# Nanobody replacements against a nucleotide-binding protein from Paracidobacterium acidisoli

Target sequence: MSTETEKGLVIDANILIRAVFGRRVRRILETSDKAVFCCPEFCIEEARKRIPVIAERQSRDRHLSLLALDKVSLLITPVQEDFYQSLYADANARIASRDPDDWPIVATALFLNLAIWTEDLDFFGCGLPTWTTDRVEIYLRD

Starting nanobody, numbered sequentially along the chain: QVQLVETGGGLVQPGGSLRLSCTASGFTSTYLVRTWYRQAPGKQRELVAVINTDDGHTNYTDSVRGRFTISRDNTKNMVYLQMNSLKPEDTAVYYCNVNLSESWGQGTQVTVSS

Predicted starting complex, target first:
């Protein structure tokens, strides 16, 4: 009876931003009812800081874009730093040569033993399963 | 909606042991992330332990590491918390959770008192 295993993904701030401004990422999040999506807690605040700038650059209403982030964030579980901070050394060793600011995503994935959903090449080769948006539906379907 | 039922709490002396059980009601599905949290009076609810039910991977908050063990029985959709070497600071209501959700049961009281 438990052959249908839920899937889990840690996402980065760029995936949150893509969900606000694009339809594909948002549809995946909204329709994947057998999946758990999470991120380091700070990724939501990073998206909140960047979204007004991106919205104005794209001639979109910044307040509506922030409301869209609030709706998307209801589909994402923030993971507190206290949960993953003890994994800093391992996470940093895996990612720091490319981008030292990405260690929380790696640490969250290590803490929960989950795959990463990202478009950022820095995560490929960090030793955890990593999915881009054009491939992530293959993982979610299985 | 998932229904969570915690059992196994009680009064125990320091150094004692308890085993908590979590039943999650539902058909045909195994929840991927199962957790135990606890909440002491006047404090915020805090994570205690997590298990990934797909591969059995576990993690713990530092204050319980080496003393508590989370485990699962996927065929019964059950999760357990074995608590050894209990201390007064472990006194709290313990809650289980699925997928880091906002759904909570009533919890089970653990009291460690000399």
């Amino acid at each position: 009876m438990s052959t249908e295993t839920e899937k889990g993904l840690v996402i980065d701030a760029n995936i949150l931003i893509r969900a606000v401004f694009g339809r594909r990422v948002r549809r995946i999040l909204e329709t994947s009812d057998k999946a758990v999506f999470c991120c380091p807690e700070f990724c939501i605040e990073e998206a909140r800081k960047r979204i007004p700038v991106i919205a104005e650059r794209q001639s979109r209403d910044r307040h509506l874009s922030l409301l869209a982030l609030d709706k998307v964030s209801l589909l994402i579980t923030p993971v507190q730093e206290d949960f993953y901070q003890s994994l800093y050394a391992d996470a940093n060793a895996r990612i720091a040569s490319r981008d030292p600011d990405d260690w929380p995503i790696v640490a969250t994935a290590l803490f929960l033993n989950l795959a990463i959903w990202t478009e950022d090449l820095d995560f490929f080769g960090c030793g955890l399963p990593t999915w881009t948006t054009d491939r992530v539906e293959i993982y979610l379907r299985d | 909606q998932v229904q969570l039922v915690e059992t196994g709490g009680g009064l125990v002396q320091p150094g004692g042991s308890l085993r908590l059980s979590c039943t999650a009601s539902g058909f045909t599905s195994t929840y991927l992330v199962r957790t135990w949290y606890r909440q002491a009076p006047g404090k915020q609810r805090e994570l205690v332990a997590v298990i990934n039910t797909d591969d059995g991977h576990t993690n713990y908050t530092d204050s319980v590491r080496g003393r508590f063990t989370i485990s699962r029985d996927n065929t019964k959709n059950m999760v357990y918390l074995q608590m050894n070497s209990l201390k007064p600071e472990d006194t709290a209501v313990y809650y289980c959770n699925v997928n880091l959700s906002e759904s909570w049961g009533q919890g089970t009281q653990v009291t460690v008192s000399s």

All structures and effects on binding here are computed predictions, not measurements.

## Trial 1: N59S

The binder's Asn59, in CDR2, rests against target Phe111 and hydrogen-bonds to its backbone. What happens with serine there?

Result: Predicted binding is essentially unchanged, and the starting design remains the running best. Ser59 keeps both interactions, although binder His57 loses its bond to the Phe111 backbone. A smaller polar side chain apparently does the same job.

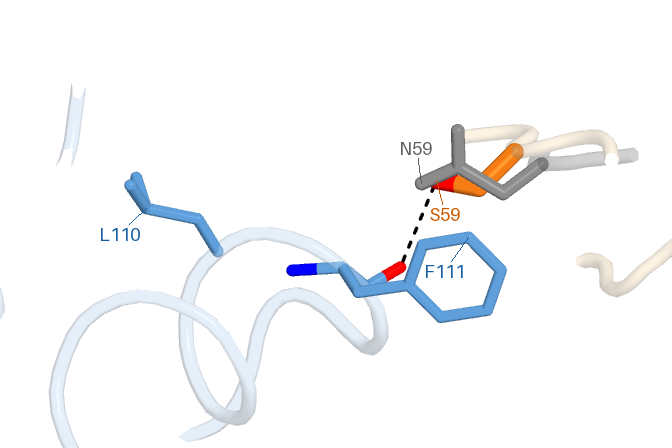
N59S beside target Leu110 and Phe111, with the old side chain gray, the new one orange and target residues blue. Here and below, any dashes link polar atoms that lie close in one sampled model; the discussion ignores those that don't recur across predictions.

## Trial 2: N52T

Asn52, in the binder's CDR2, hydrogen-bonds to the backbone of target Leu112 and Asn113. How does threonine compare?

Result: The variant is expected to be a weaker binder and is dropped. Thr52 only grazes those residues, and binder His57 loses its backbone bonds to the target, though binder Leu100 gains contact with target Phe83. Threonine's short, branched side chain probably cannot reach where the amide does.

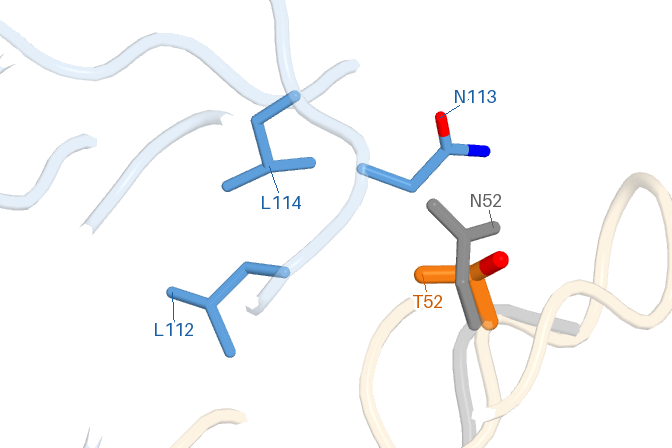
N52T with target Leu112, Asn113 and Leu114.

## Trial 3: L32T

In CDR1, binder Leu32 lies against target Glu6 and Lys7 and bonds to Glu6 through its own backbone. What does threonine do here?

Result: It scores below the running best, so leucine stays. Thr32 hydrogen-bonds to the Glu6 backbone but gives up the packing. Leucine's larger nonpolar surface likely suits the carbon portions of these charged target residues better.

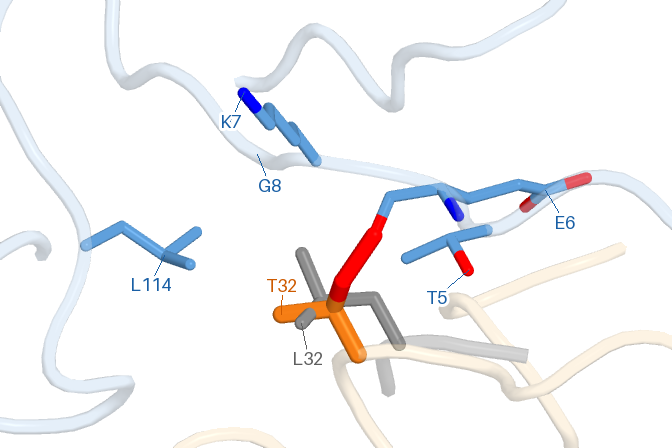
L32T with target Thr5 through Gly8 and Leu114.

## Trial 4: V33F+H57S+N99R+L100F

Binder Val33 (CDR1) hardly meets target Leu112, while His57 (CDR2) bonds to the target's Leu110 and Phe111 backbone and contacts its Asn113. In CDR3, Asn99 bonds to target Glu6 and touches Val36, and Leu100 sits against target Thr77. How do these replacements fare together?

Result: Predicted binding is reduced, and the set is discarded. Phe33 reaches target Val36, Leu112 and Leu114, and Phe100 stays against Thr77. Arg99 forms a salt bridge with Glu6 and bonds to the backbone of target Asp33 and Ala35. However, Ser57 scarcely contacts Asn113, binder Asn52 loses its bond to that residue, and binder Leu32 leaves target Lys7. These losses may outweigh the gains, but no single replacement can be blamed.

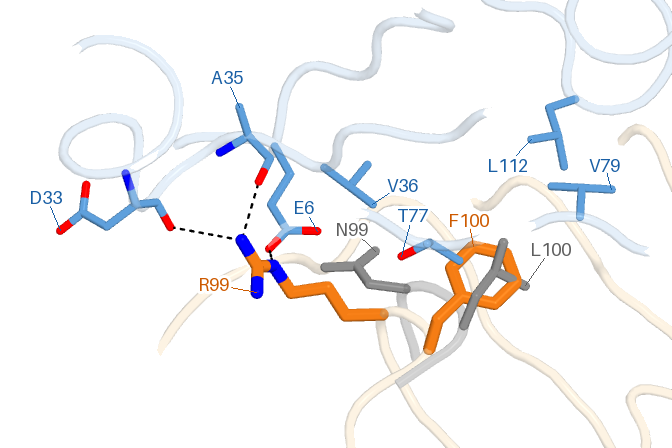
N99R+L100F among target residues including Glu6, Asp33, Ala35, Val36 and Thr77.

## Trial 5: Y31R

Tyr31, in the binder's CDR1, makes only glancing contact with target Glu6. What follows from substituting arginine?

Result: This design is predicted to bind more tightly and becomes the running best. Arg31 forms a salt bridge with Glu6, and binder Thr30 gains a main-chain hydrogen bond with target Glu4, while Leu32 loses contact with target Lys7. Placing a positive charge beside the glutamate is the likely benefit.

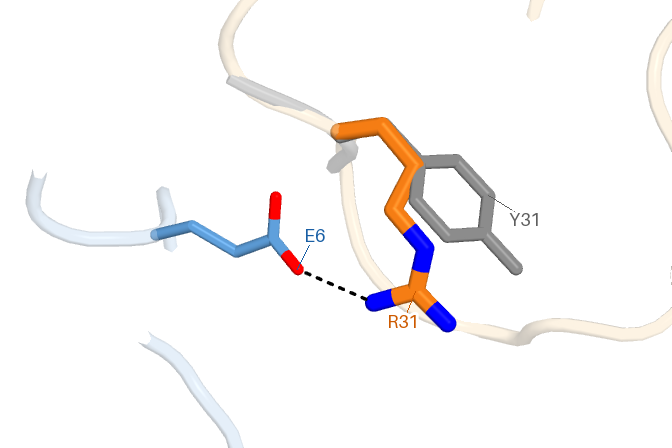
Y31R and target Glu6.

## Trial 6: V33F

Binder Val33 still only brushes target Leu112. What does phenylalanine do as the sole replacement?

Result: Predicted binding is improved, and Phe33 joins Arg31 in the running best. The ring settles against target Leu112 and Leu114, and binder Val50 gains contact with Leu112. Covering this hydrophobic patch seems to outweigh the lost bonds from binder Thr30 to target Glu4 and from binder His57 to target Leu110.

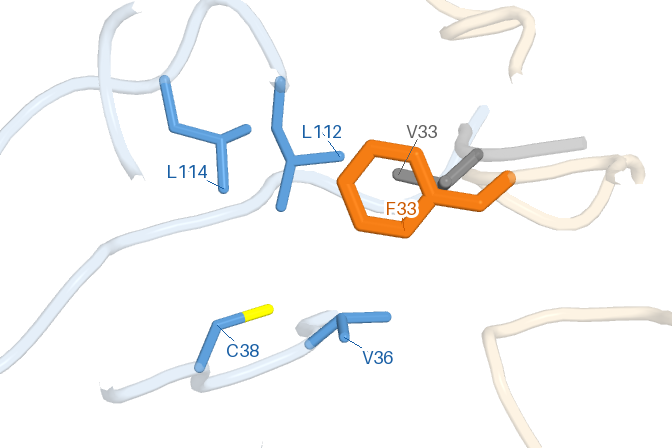
V33F with target Val36, Cys38, Leu112 and Leu114.

## Trial 7: D55T

The binder's Asp55, in CDR2, hydrogen-bonds to target Asn113. What is the effect of threonine?

Result: The variant scores above the running best and takes its place. Thr55 keeps the hydrogen bond and also nestles against Asn113, so a neutral hydroxyl with a methyl group may suit this amide better than a carboxylate. Binder Thr30 gains a main-chain bond with target Glu6, and Phe33 reaches target Cys38, while His57 loses its bond to target Phe111.

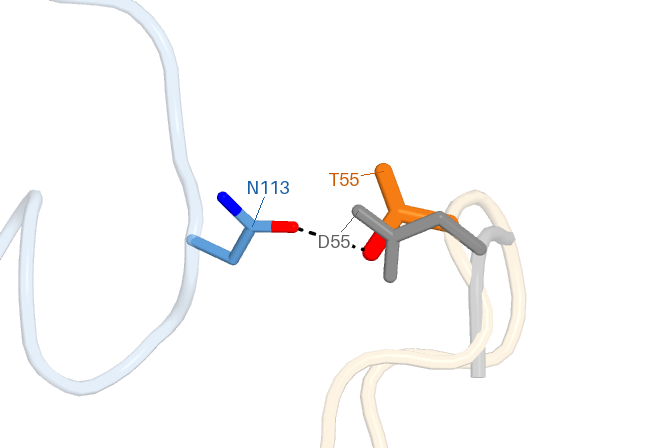
D55T and target Asn113.

## Trial 8: R31K

Binder Arg31 holds a salt bridge with target Glu6. How does lysine, also positive, perform?

Result: The design is much less likely to bind, by the model, and Arg31 is retained. Lys31 hardly touches Glu6, and neighboring Thr30 loses both its contact with target Thr5 and its main-chain bond with Glu6. In this setting the shorter lysine seems not to hold the salt bridge, and the CDR1 contacts beside it may loosen as a result.

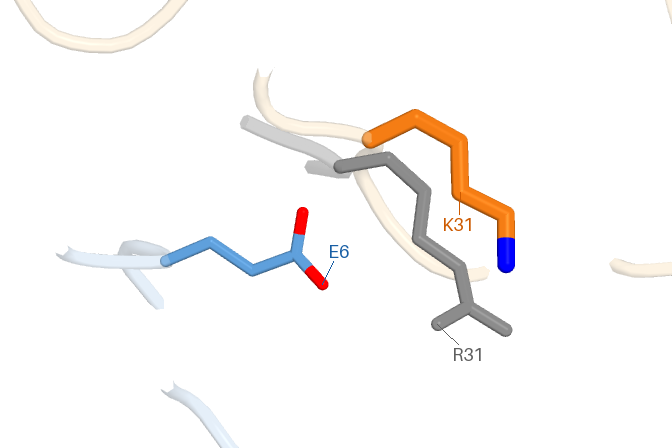
R31K and target Glu6.

## Trial 9: N52S

Binder Asn52 still bonds to the backbone of target Leu112 and Asn113. What happens with serine, which is small and unbranched?

Result: It is predicted to bind far more weakly and is not kept. Ser52 finds no lasting contact with the target, and binder Thr55 loses its hold on Asn113. Together with N52T, this suggests that the position needs asparagine's reach and amide group, which may also steady nearby CDR2 residues.

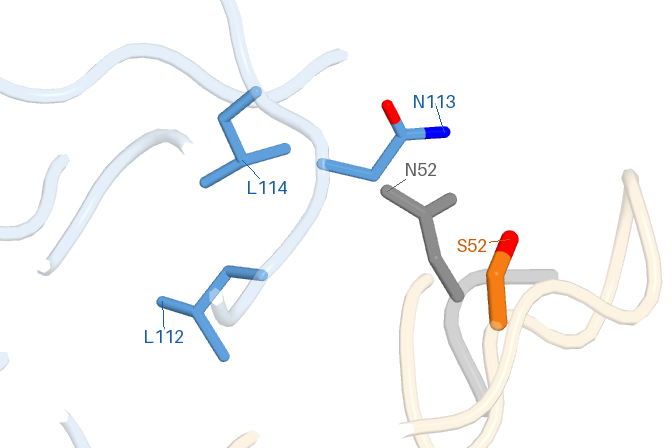
N52S with target Leu112, Asn113 and Leu114.

## Trial 10: T30I+R31K+T53Q+H57F

In CDR1, binder Thr30 touches target Thr5 and shares a main-chain bond with Glu6, while Arg31 pairs with the Glu6 charge. In CDR2, Thr53 grazes target Thr5 and His57 lies against target Asn113. What does this combination do?

Result: It is expected to be a stronger binder, and the whole set enters the running best. Ile30 keeps the main-chain bond and covers target Thr3 as well as Thr5. Gln53 remains marginal, and Phe57 stays against Asn113. Binder Leu32 regains target Lys7, while Asp54 slips away from Thr5. Lys31 forms the salt bridge this time, so its behavior appears to depend on its neighbors. The broader CDR1 packing may help, but no replacement can be credited alone.

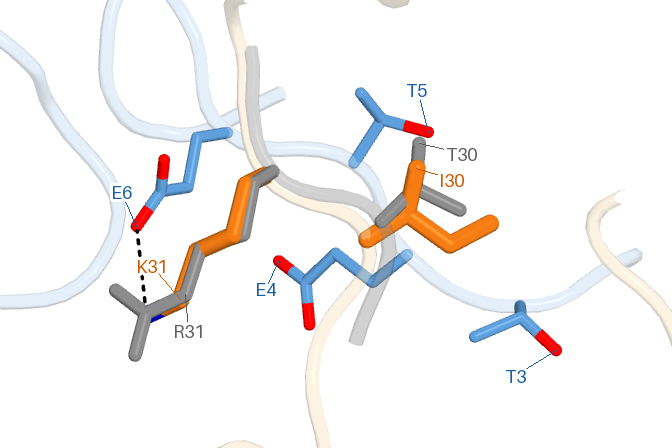
T30I+R31K with target Thr3, Glu4, Thr5 and Glu6.

## Trial 11: D54F

Asp54, in the binder's CDR2, now only skims target Thr5, Glu6, Lys7 and Tyr139. How does phenylalanine fare there?

Result: Predicted binding is reduced, so Asp54 stays. Phe54 presses against Thr5 and Glu6, binder Ile30 reaches target Met1, and Phe57 meets target Phe111. Yet Ile30 loses Thr5 and its main-chain bond with Glu6, and Leu32 loses Lys7. The bulky ring may be displacing the target's N-terminal segment from CDR1.

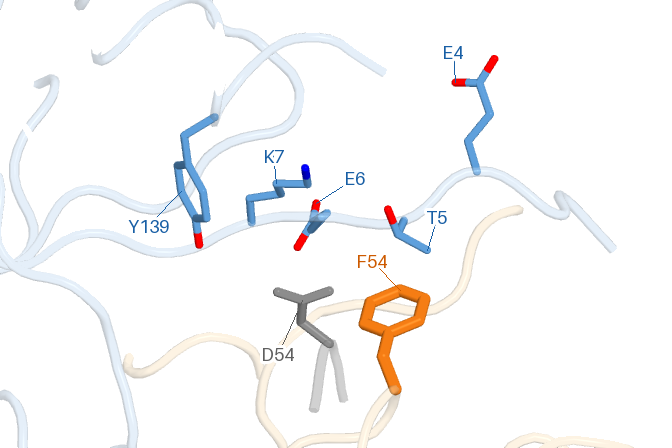
D54F with target Glu4 through Lys7 and Tyr139.

## Trial 12: I30N

Binder Ile30 covers target Thr3 and Thr5 and makes a main-chain bond with Glu6. What changes with polar asparagine?

Result: The model finds it about equally likely to bind, and the running best keeps Ile30. Asn30 gives up the packing but preserves the bond, which suggests that the backbone matters more here than the side chain.

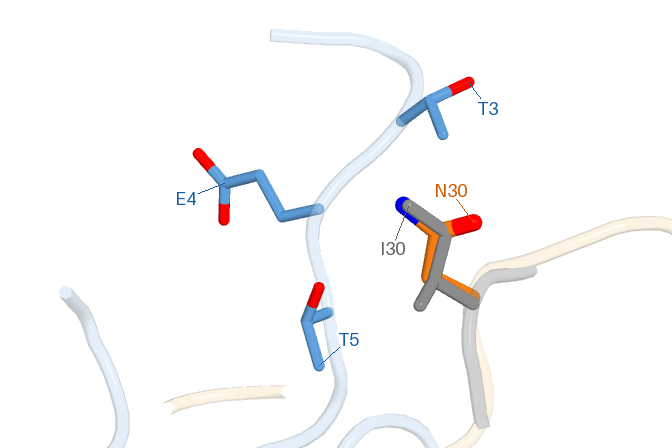
I30N with target Thr3, Glu4 and Thr5.

## Trial 13: F33L

The ring of binder Phe33 contacts target Cys38, Leu112 and Leu114. What is the effect of leucine?

Result: Predicted binding is about unchanged, and Phe33 remains. Leu33 retains only the Leu112 contact, while binder Leu32 picks up target Gly8. A hydrophobic side chain long enough to engage Leu112 seems sufficient, aromatic or not.

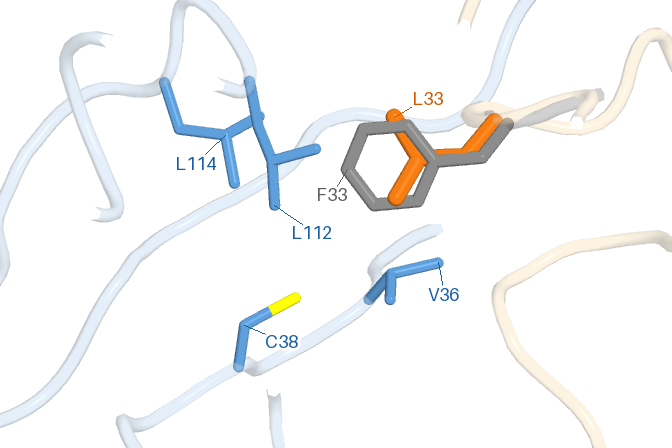
F33L with target Val36, Cys38, Leu112 and Leu114.

## Trial 14: I30E+T55H+N99Y+L100Y

Binder Ile30 engages target Thr3, Thr5 and Glu6, and Thr55 holds target Asn113. In CDR3, Asn99 bonds to target Glu6, and Leu100 rests on target Thr77 and Phe83. What happens when all are replaced?

Result: The variant scores far below the running best and is set aside. The model cannot place it reliably on the target, so no new contacts can be assigned. Repulsion between Glu30 and the target's acidic N-terminus, or crowding by the new rings, is possible, but the cause is unresolved.

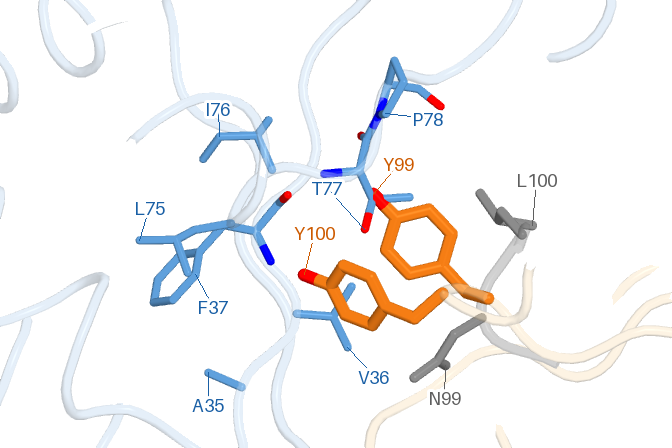
N99Y+L100Y laid onto the earlier design's pose, with target Ala35 through Phe37 and Leu75 through Pro78.

## Trial 15: D54E

Binder Asp54 sits loosely beside target Thr5, Glu6, Lys7 and Tyr139. What does the longer glutamate do?

Result: Predicted binding is much the same, and the running best stands. Glu54 lies along Lys7 and hydrogen-bonds to Tyr139. The contacts do not explain why this brings no gain.

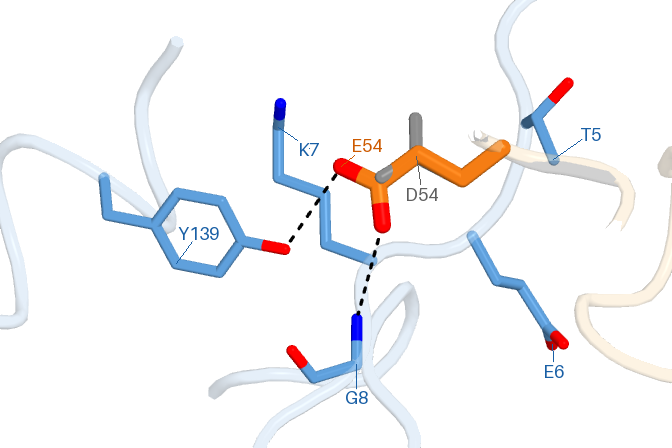
D54E with target Thr5 through Gly8 and Tyr139.

## The best design

The overall best comes from trial 10 and carries T30I+Y31K+V33F+T53Q+D55T+H57F relative to the start. It is predicted to bind far more tightly than the starting design, with a confidently modelled interface.

Final sequence: QVQLVETGGGLVQPGGSLRLSCTASGFTSIKLFRTWYRQAPGKQRELVAVINQDTGFTNYTDSVRGRFTISRDNTKNMVYLQMNSLKPEDTAVYYCNVNLSESWGQGTQVTVSS

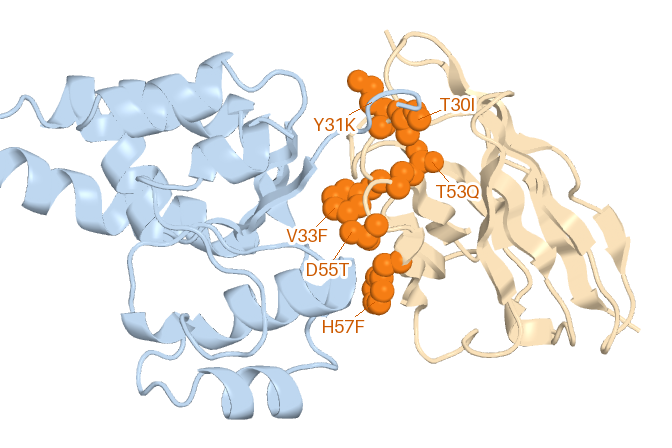
The final complex, with the target pale blue, the binder pale orange and side chains that differ from the start as orange spheres.

## What this target wants

Along the target's N-terminal segment, the predictions favor a main-chain bond from binder position 30, leucine at 32 and a positive residue at 31 paired with target Glu6. Arginine makes that salt bridge, whereas lysine does so only in some surroundings.

Around target Leu112, they favor phenylalanine or leucine at binder position 33. Asparagine at 52 anchors the target's Leu112 and Asn113 backbone, and threonine at 55 suits Asn113. Position 59 accepts asparagine or serine beside target Phe111.

Binder Tyr37, Leu47, Val50 and Leu100 supply further hydrophobic contact across target Thr77, Phe83, Phe111 and Leu112, and Asn99 bonds to Glu6, though none is tested alone.

The predictions argue against shortening Asn52, putting threonine at 32 or placing a bulky ring at 54. They give no reward for new contacts that cost CDR1 its hold on target Glu6.